Designing a minibinder against the flagellar secretion chaperone FliS

The chemical problem at this site is how to cover a greasy, mostly helical surface that has charged side chains right beside it. Leucines, isoleucines and small residues lie close to arginines, so a binder has to bury hydrocarbon without stranding a charge. The target is FliS from Gammaproteobacteria, and the binder is an 80-residue miniprotein. All structures and outcomes here are model predictions, not experimental results.

Target sequence: MSYSAGRATQAYASVGAQSQVSAASPHRLIQLLMDGALARLAIAKGHMQRREVPQKVTAVNRTMSIIDGLRMSLDHSIDSSMSDNLENLYDYMNRRLLLANINNDIGGLDEVSSLLRELKEAWDAIPSGLQGADSNSESLTAVTM

Starting binder: SSKKKLKLEVKKEMQGYPESVREYLESDDDDDEEELEKAVDDFIEFLKSKGVKFLGGGDEEKQKKVIRILLRELKDILKQ

Each mutant is built on the best design so far and compared with it. Target residues are labelled FliS, and all others belong to the binder.

1. Glu13Arg + Val66Phe + Leu70Phe. Glu13, in helix 1, pairs with FliS Arg28 and touches FliS Ala23. In helix 4, Val66 contacts FliS Met72, and Leu70 sits on FliS Leu29, Leu32 and Leu33. The predicted effect is negative. The binder shifts, with Phe70 keeping the same leucines and Phe66 reaching FliS Leu29, Ile30, Leu33, Gly69 and Ser73. Arg13 hydrogen-bonds to the FliS Ser22 backbone but lies close to FliS Arg28, so repulsion, added bulk or both may be responsible.

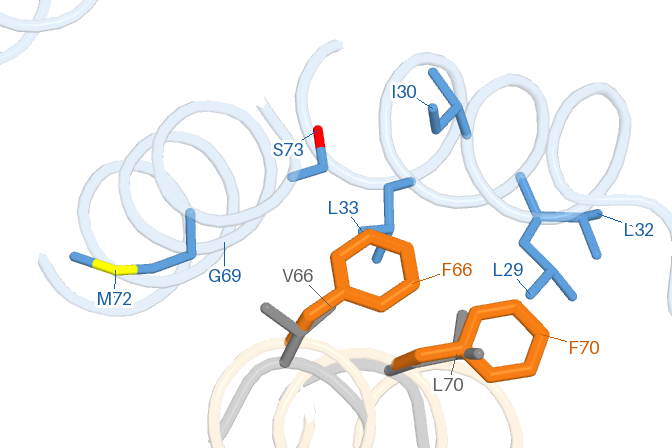
Val66Phe and Leu70Phe near FliS Leu29, Leu32, Leu33 and Met72, with old side chains gray, new ones orange and target residues blue. Only one of the repeated predictions is pictured each time, with dashes for its possible hydrogen bonds; the text follows the consensus of the predictions, so the two can differ.

2. Glu13Gln + Phe43Met + Val52Leu. Glu13 is a partner of FliS Arg28, Phe43 in helix 3 rests on FliS Leu29, and the loop residue Val52 meets FliS Pro26. This mutant comes out far behind in the prediction. Leu52 keeps the proline, but Gln13 only grazes the target and Met43 has no lasting contact. The pose moves, and a new salt bridge from Lys53 to FliS Asp75 apparently cannot make up for the losses.

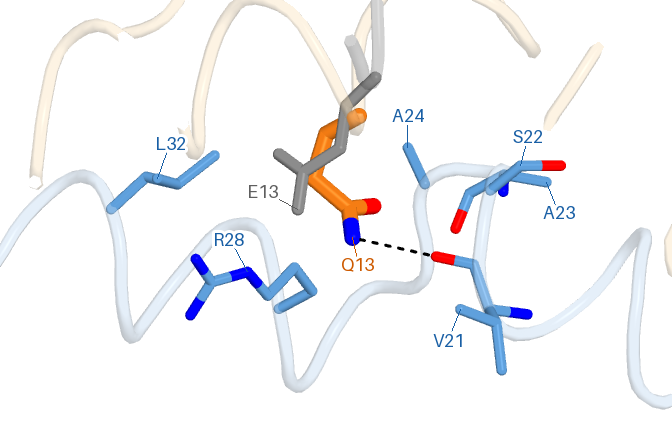
Glu13Gln beside FliS Val21, Ala23 and Arg28.

3. Glu9Leu + Asp76Asn. Glu9, in helix 1, forms a salt bridge with FliS Arg28, while Asp76, in helix 4, pairs with FliS Arg40 and Arg62. Predicted affinity decreases sharply, and the model cannot place the binder reliably. Removing acids that face arginines is the likely cause, though their separate shares are unknown.

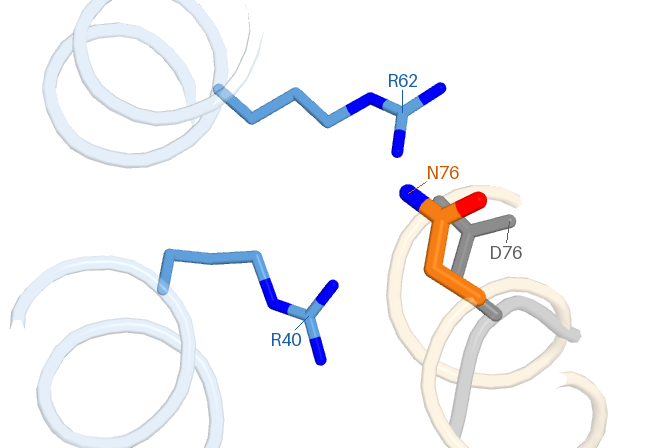
Asp76Asn with FliS Arg40 and Arg62.

4. Lys53His + Leu55Pro + Asp76Lys. In the loop, Lys53 has no stable partner and Leu55 touches FliS Ser73 and Met145. Asp76 pairs with FliS Arg40 and Arg62. The combination is predicted to be severely damaging, with no dependable binding mode. A lysine facing arginines is a natural suspect, but proline could also distort the loop.

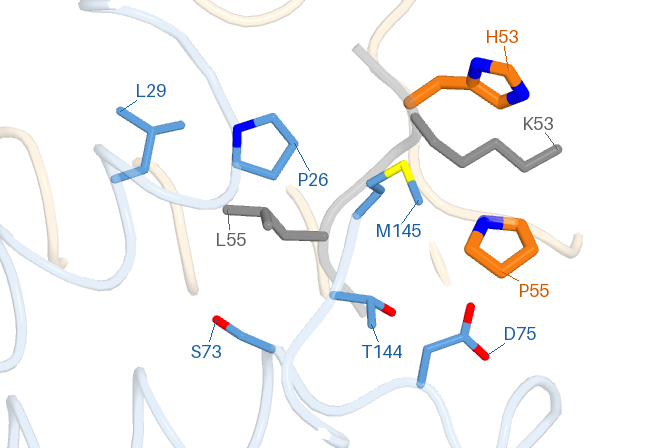
Leu55Pro and Lys53His near FliS Ser73, Asp75 and Met145, with the mutant laid onto the earlier pose.

5. Glu9His + Glu73Leu. Glu9 pairs with FliS Arg28. Glu73, in helix 4, bridges to FliS Arg40 and Arg62 and leans on FliS Ile66. The predicted effect is strongly negative, and the binder's position becomes uncertain. Leucine can offer hydrophobic contact, but neither replacement supplies a negative charge, which probably matters here.

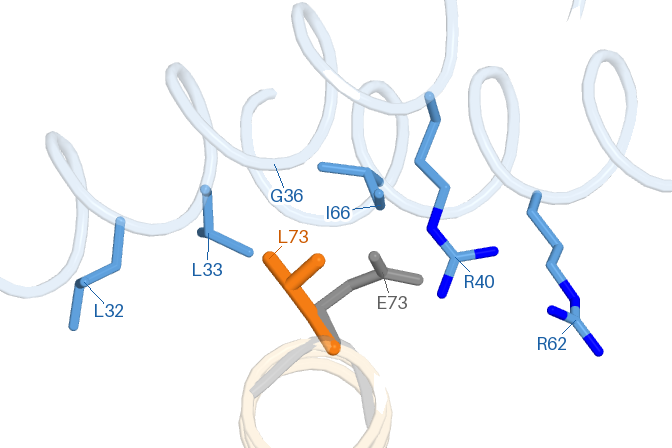
Glu73Leu among FliS Arg40, Arg62 and Ile66.

6. Lys53Asn. The loop lysine makes no consistent contact with the target. The substitution is predicted to be beneficial and is carried forward. Asn53 just brushes FliS Pro26, and Asp76 loses its salt bridge to FliS Arg40, so the contacts do not explain the gain.

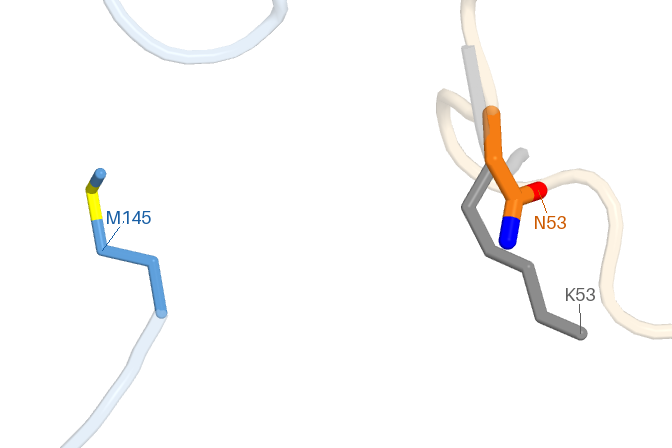
Lys53Asn with FliS Met145.

7. Glu13Met + Leu47Phe + Phe54Leu. Glu13 pairs with FliS Arg28, Leu47 in helix 3 touches FliS Ala24 and Leu29, and Phe54 in the loop covers FliS Pro26, Leu29 and Ile30. Predicted affinity decreases. In a shifted pose, Met13 finds FliS Ala24, Phe47 keeps only FliS Leu29, and Leu54 loses its hold. Leu6, Phe43 and Phe46 also lose contacts, suggesting that one hydrophobic shape cannot freely replace another, although the missing acid may contribute.

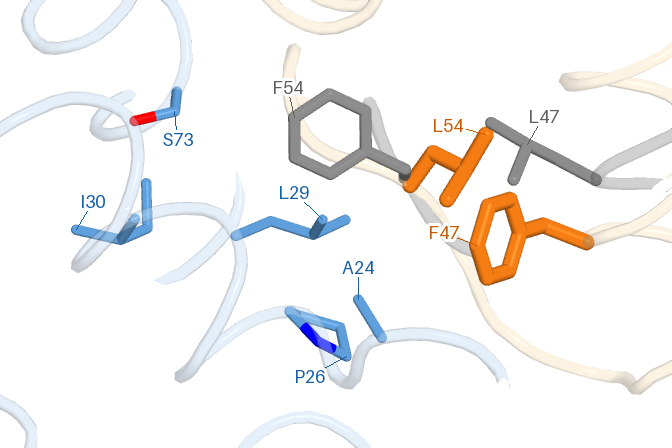
Phe54Leu and Leu47Phe around FliS Ala24, Pro26, Leu29 and Ile30.

8. Val66Leu. This helix 4 valine lies against FliS Met72. On its own, the change is predicted to be deleterious. Leu66 contacts FliS Leu33 and Gly69 instead, and the binder moves. The Phe66 mutant also moved, so there may be room only for a compact side chain.

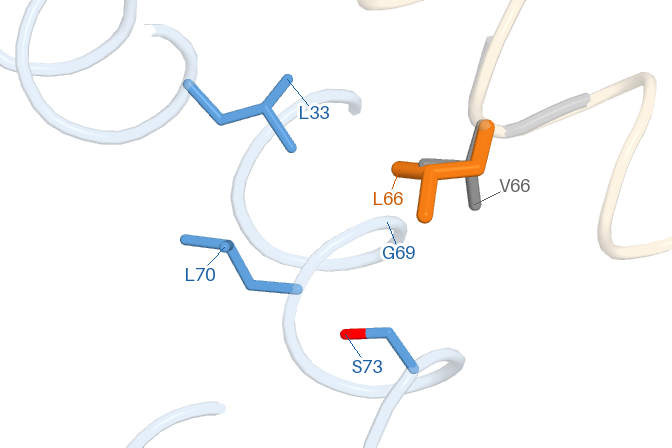
Val66Leu near FliS Leu33, Gly69 and Ser73, with the old binder laid onto the new pose.

9. Glu73Tyr. In the best design so far, Glu73 forms a salt bridge with FliS Arg40 and also touches FliS Ile66. Tyrosine comes out far behind in the prediction. It settles against FliS Asp35, Gly36 and Ala39, and the pose changes, pulling Leu6 off FliS Asp35 and Lys65 off FliS Met72. Together with the Leu73 mutant, this suggests that nonpolar contact is a poor exchange for the charge pair.

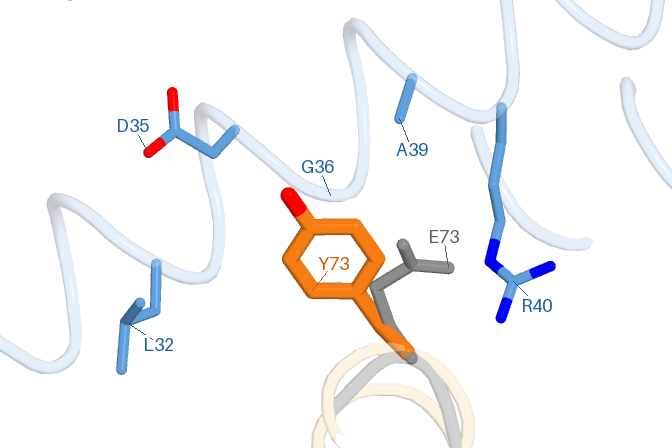
Glu73Tyr near FliS Asp35, Gly36, Ala39 and Arg40, with the old binder laid onto the new pose.

10. Glu13Gln + Phe46Ile + Leu74Lys. Glu13 pairs with FliS Arg28, Phe46 in helix 3 touches FliS Ala24, and Leu74 in helix 4 meets FliS Leu32. The set is predicted to be highly deleterious, and no trustworthy complex emerges. Losing an acid and putting a charge against a leucine are both plausible penalties.

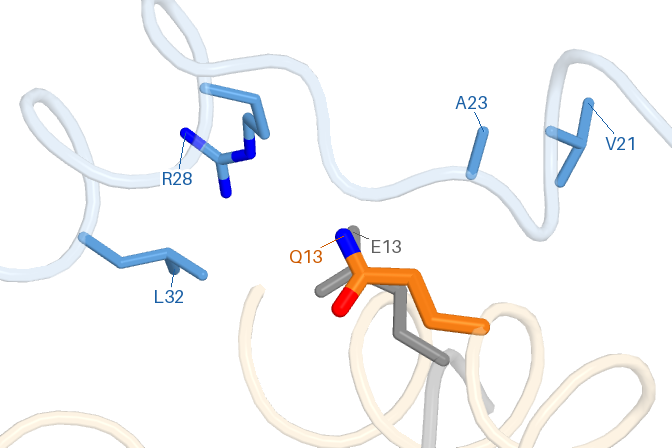
Glu13Gln with FliS Ala23, Arg28 and Leu32.

11. Glu13Lys + Lys62Thr. Glu13 faces FliS Arg28, while Lys62 in helix 4 lies along FliS Met72 and hydrogen-bonds to its backbone. Predicted affinity decreases steeply, leaving the pose unresolved. Lys13 would presumably be repelled by the arginine, and threonine may be too short to reach the backbone.

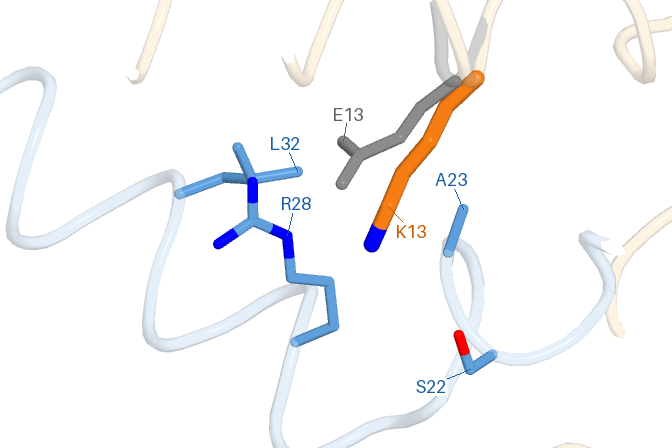
Glu13Lys near FliS Ala23 and Arg28, with the mutant laid onto the earlier pose.

12. Phe46Leu + Phe54Glu + Ile69Phe. Phe46 contacts FliS Ala24, Phe54 spans FliS Pro26, Leu29 and Ile30, and Ile69 in helix 4 meets FliS Ile66. Here the predicted effect is heavily negative, with no convincing placement. Glu54 would bring a charge onto a hydrophobic patch and Phe69 might crowd the helices, but neither is tested alone.

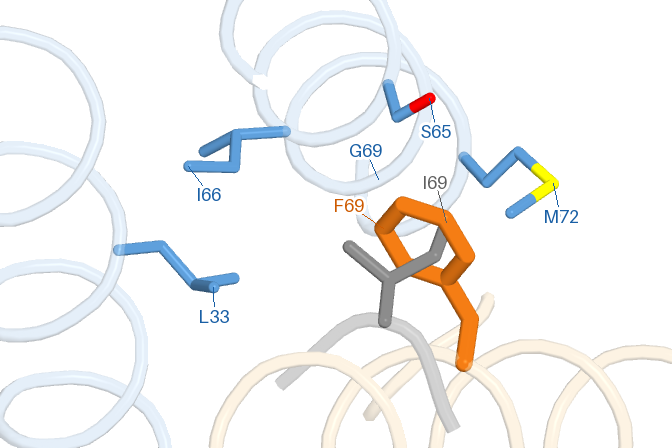
Ile69Phe beside FliS Ser65, Ile66 and Gly69.

13. Glu13Tyr + Phe46Leu. Glu13 contacts FliS Ala23 and Arg28, and Phe46 touches FliS Ala24. The pair is predicted to be very damaging, and the model settles on no clear pose. Aromatic, aliphatic, amide and basic replacements for Glu13 have all appeared in poorer mutants. That points to its negative charge, although other substitutions always accompany them.

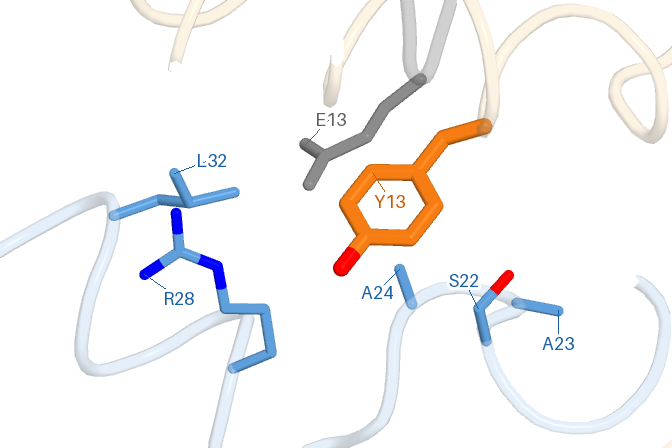
Glu13Tyr near FliS Ala23, Ala24 and Arg28.

14. Lys3Arg + Ile69Thr. Lys3, in helix 1, has no regular target partner, whereas Ile69 rests on FliS Ile66. The mutant comes out behind in the prediction. Arg3 remains unengaged, Thr69 still touches FliS Ile66, and Asp76 regains FliS Arg40. Since the contact survives, the cost may lie in offering isoleucine a smaller, more polar neighbor.

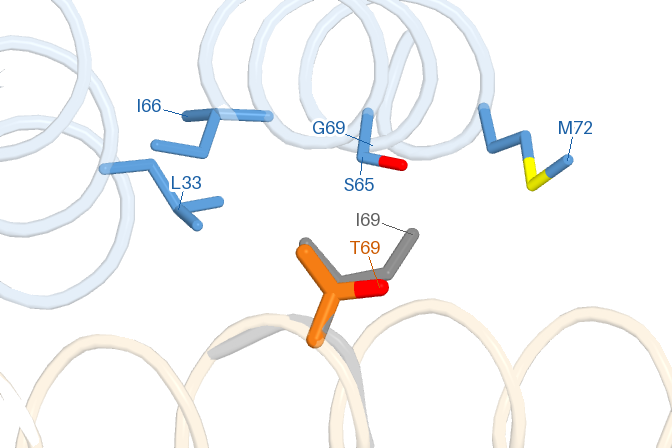
Ile69Thr beside FliS Ser65 and Ile66.

15. Lys62Arg + Leu74Arg. Lys62 contacts FliS Met72 and its backbone, and Leu74 lies against FliS Leu32. A large decrease in affinity is predicted. Both arginines keep those partners, and new hydrogen bonds run from Arg62 to the FliS Leu74 backbone and from Arg74 to the FliS Leu32 backbone. However, Glu9 loses FliS Arg28 and Leu6 loses FliS Asp35. As with the Lys74 mutant, a positive charge beside FliS Leu32 may be the problem.

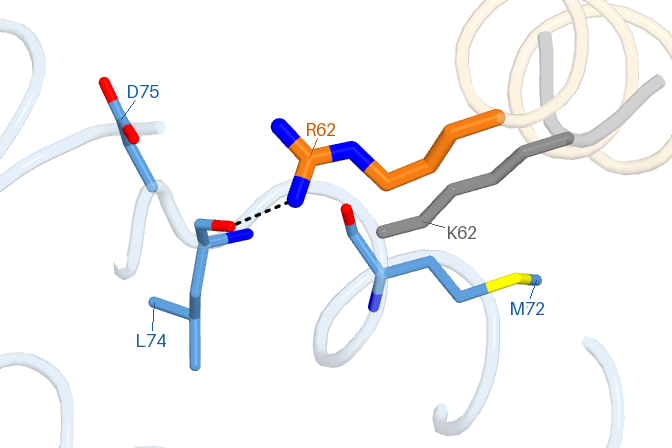
Lys62Arg near FliS Met72, Leu74 and Asp75.

16. Val52Ile + Lys65Glu. Val52 touches FliS Pro26 from the loop, and Lys65 touches FliS Met72 from helix 4. Predicted affinity increases, and both substitutions are kept. Ile52 adds FliS Ala24 to its proline contact and Glu65 stays on FliS Met72, while Phe46 and Leu47 lose their contacts. The extra carbon may fill space better, or the added negative charge may suit an arginine-bearing site.

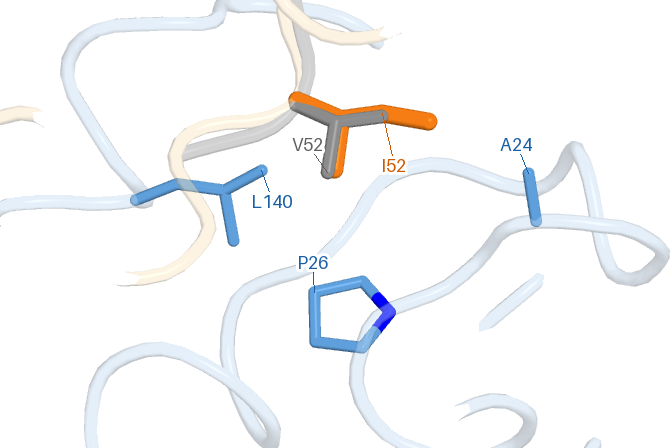
Val52Ile with FliS Ala24 and Pro26, with the old binder laid onto the new pose.

17. Lys50Leu + Gly56Pro + Asp76Glu. Neither Lys50 in helix 3 nor Gly56 in the loop holds a target contact, while Asp76 now pairs with FliS Arg40 and Arg62. The trio is predicted to be advantageous and becomes the best design so far. Leu50 reaches FliS Gln20 and Val21, Pro56 meets FliS Ser73, and Glu76 lies against FliS Arg62 without a salt bridge. Leu47 regains FliS Ala24, though Phe54, Leu55 and Lys62 each give up some contact. Wider hydrophobic coverage and a stiffer loop are plausible reasons, but the credit cannot be divided.

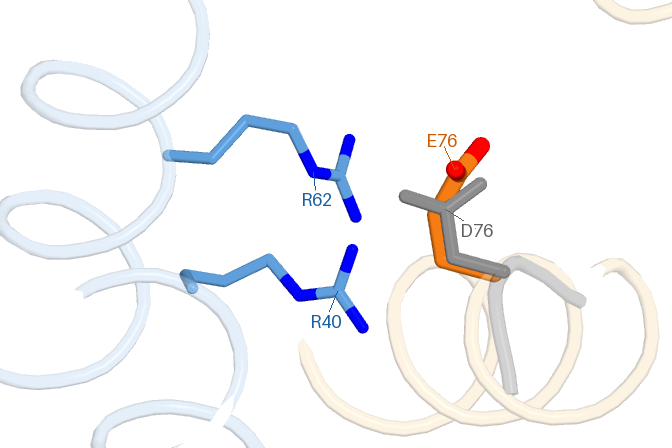
Asp76Glu with FliS Arg40 and Arg62.

18. Leu55Val. At this stage the loop leucine has no persistent target contact. The change is predicted to be neutral and is not kept. Val55 only skims FliS Met72 and Ser73, so this side chain probably contributes little in either form.

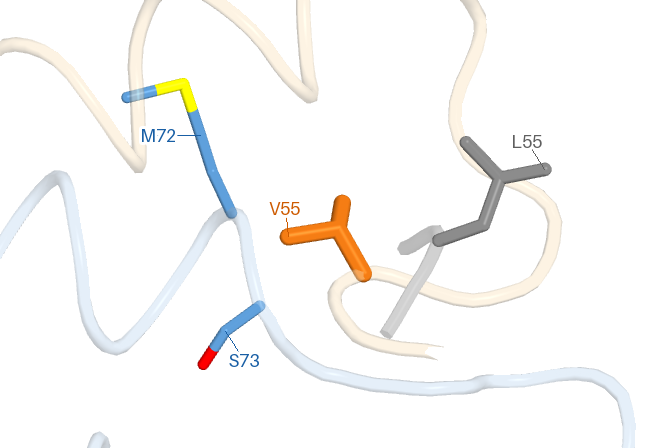
Leu55Val near FliS Met72 and Ser73.

19. Ile52Val + Gln63Met. Ile52 now contacts FliS Val21, Ala24 and Pro26, while Gln63 in helix 4 has no steady partner. The predicted effect is negative. Val52 retains only the proline, Met63 finds nothing, and Glu76 leaves FliS Arg62. This supports a role for isoleucine's extra reach, although an indirect effect of Met63 remains possible.

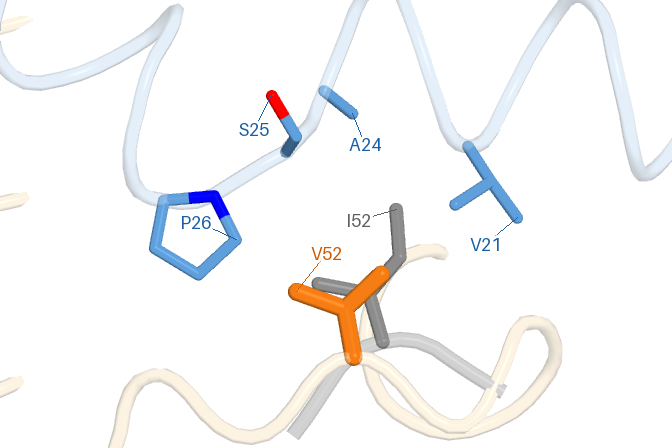
Ile52Val with FliS Val21, Ala24 and Pro26.

The overall best is mutant 17, which carries Lys50Leu + Val52Ile + Lys53Asn + Gly56Pro + Lys65Glu + Asp76Glu. It comes out far ahead of the starting binder in the prediction, and its interface is modelled with confidence.

Final binder: SSKKKLKLEVKKEMQGYPESVREYLESDDDDDEEELEKAVDDFIEFLKSLGINFLPGGDEEKQKEVIRILLRELKEILKQ

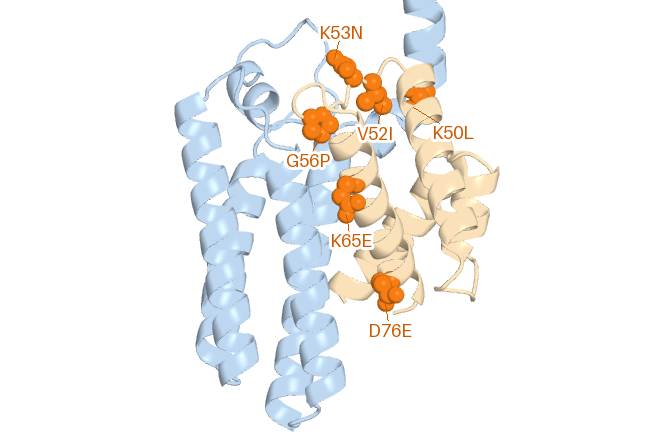
The final complex, with FliS pale blue, the binder pale orange and side chains that differ from the start as orange spheres.

For this target, the predictions favor a closely fitted hydrophobic center flanked by acids. Phe43, Phe54, Leu70 and Leu74 cover the patch formed by FliS Pro26, Leu29, Leu32 and Leu33. A compact Val66 suits FliS Gly69 and Met72, and an aliphatic Ile69 suits FliS Ile66. Leu47, Leu50 and Ile52 extend the coverage over FliS Gln20 to Pro26, with Pro56 against FliS Ser73. Asparagine is preferred to lysine at position 53, for unclear reasons.

Among the charges, the predictions favor Glu9 and Glu13 facing FliS Arg28, Glu73 facing FliS Arg40, and an acid at 76 near FliS Arg62. They disfavor neutralizing or reversing these acids, enlarging Val66, and putting charged or polar side chains at 54, 69 or 74. The evidence is most direct at 53, 66 and 73, where substitutions are tested alone, and the other preferences are inferred from combinations.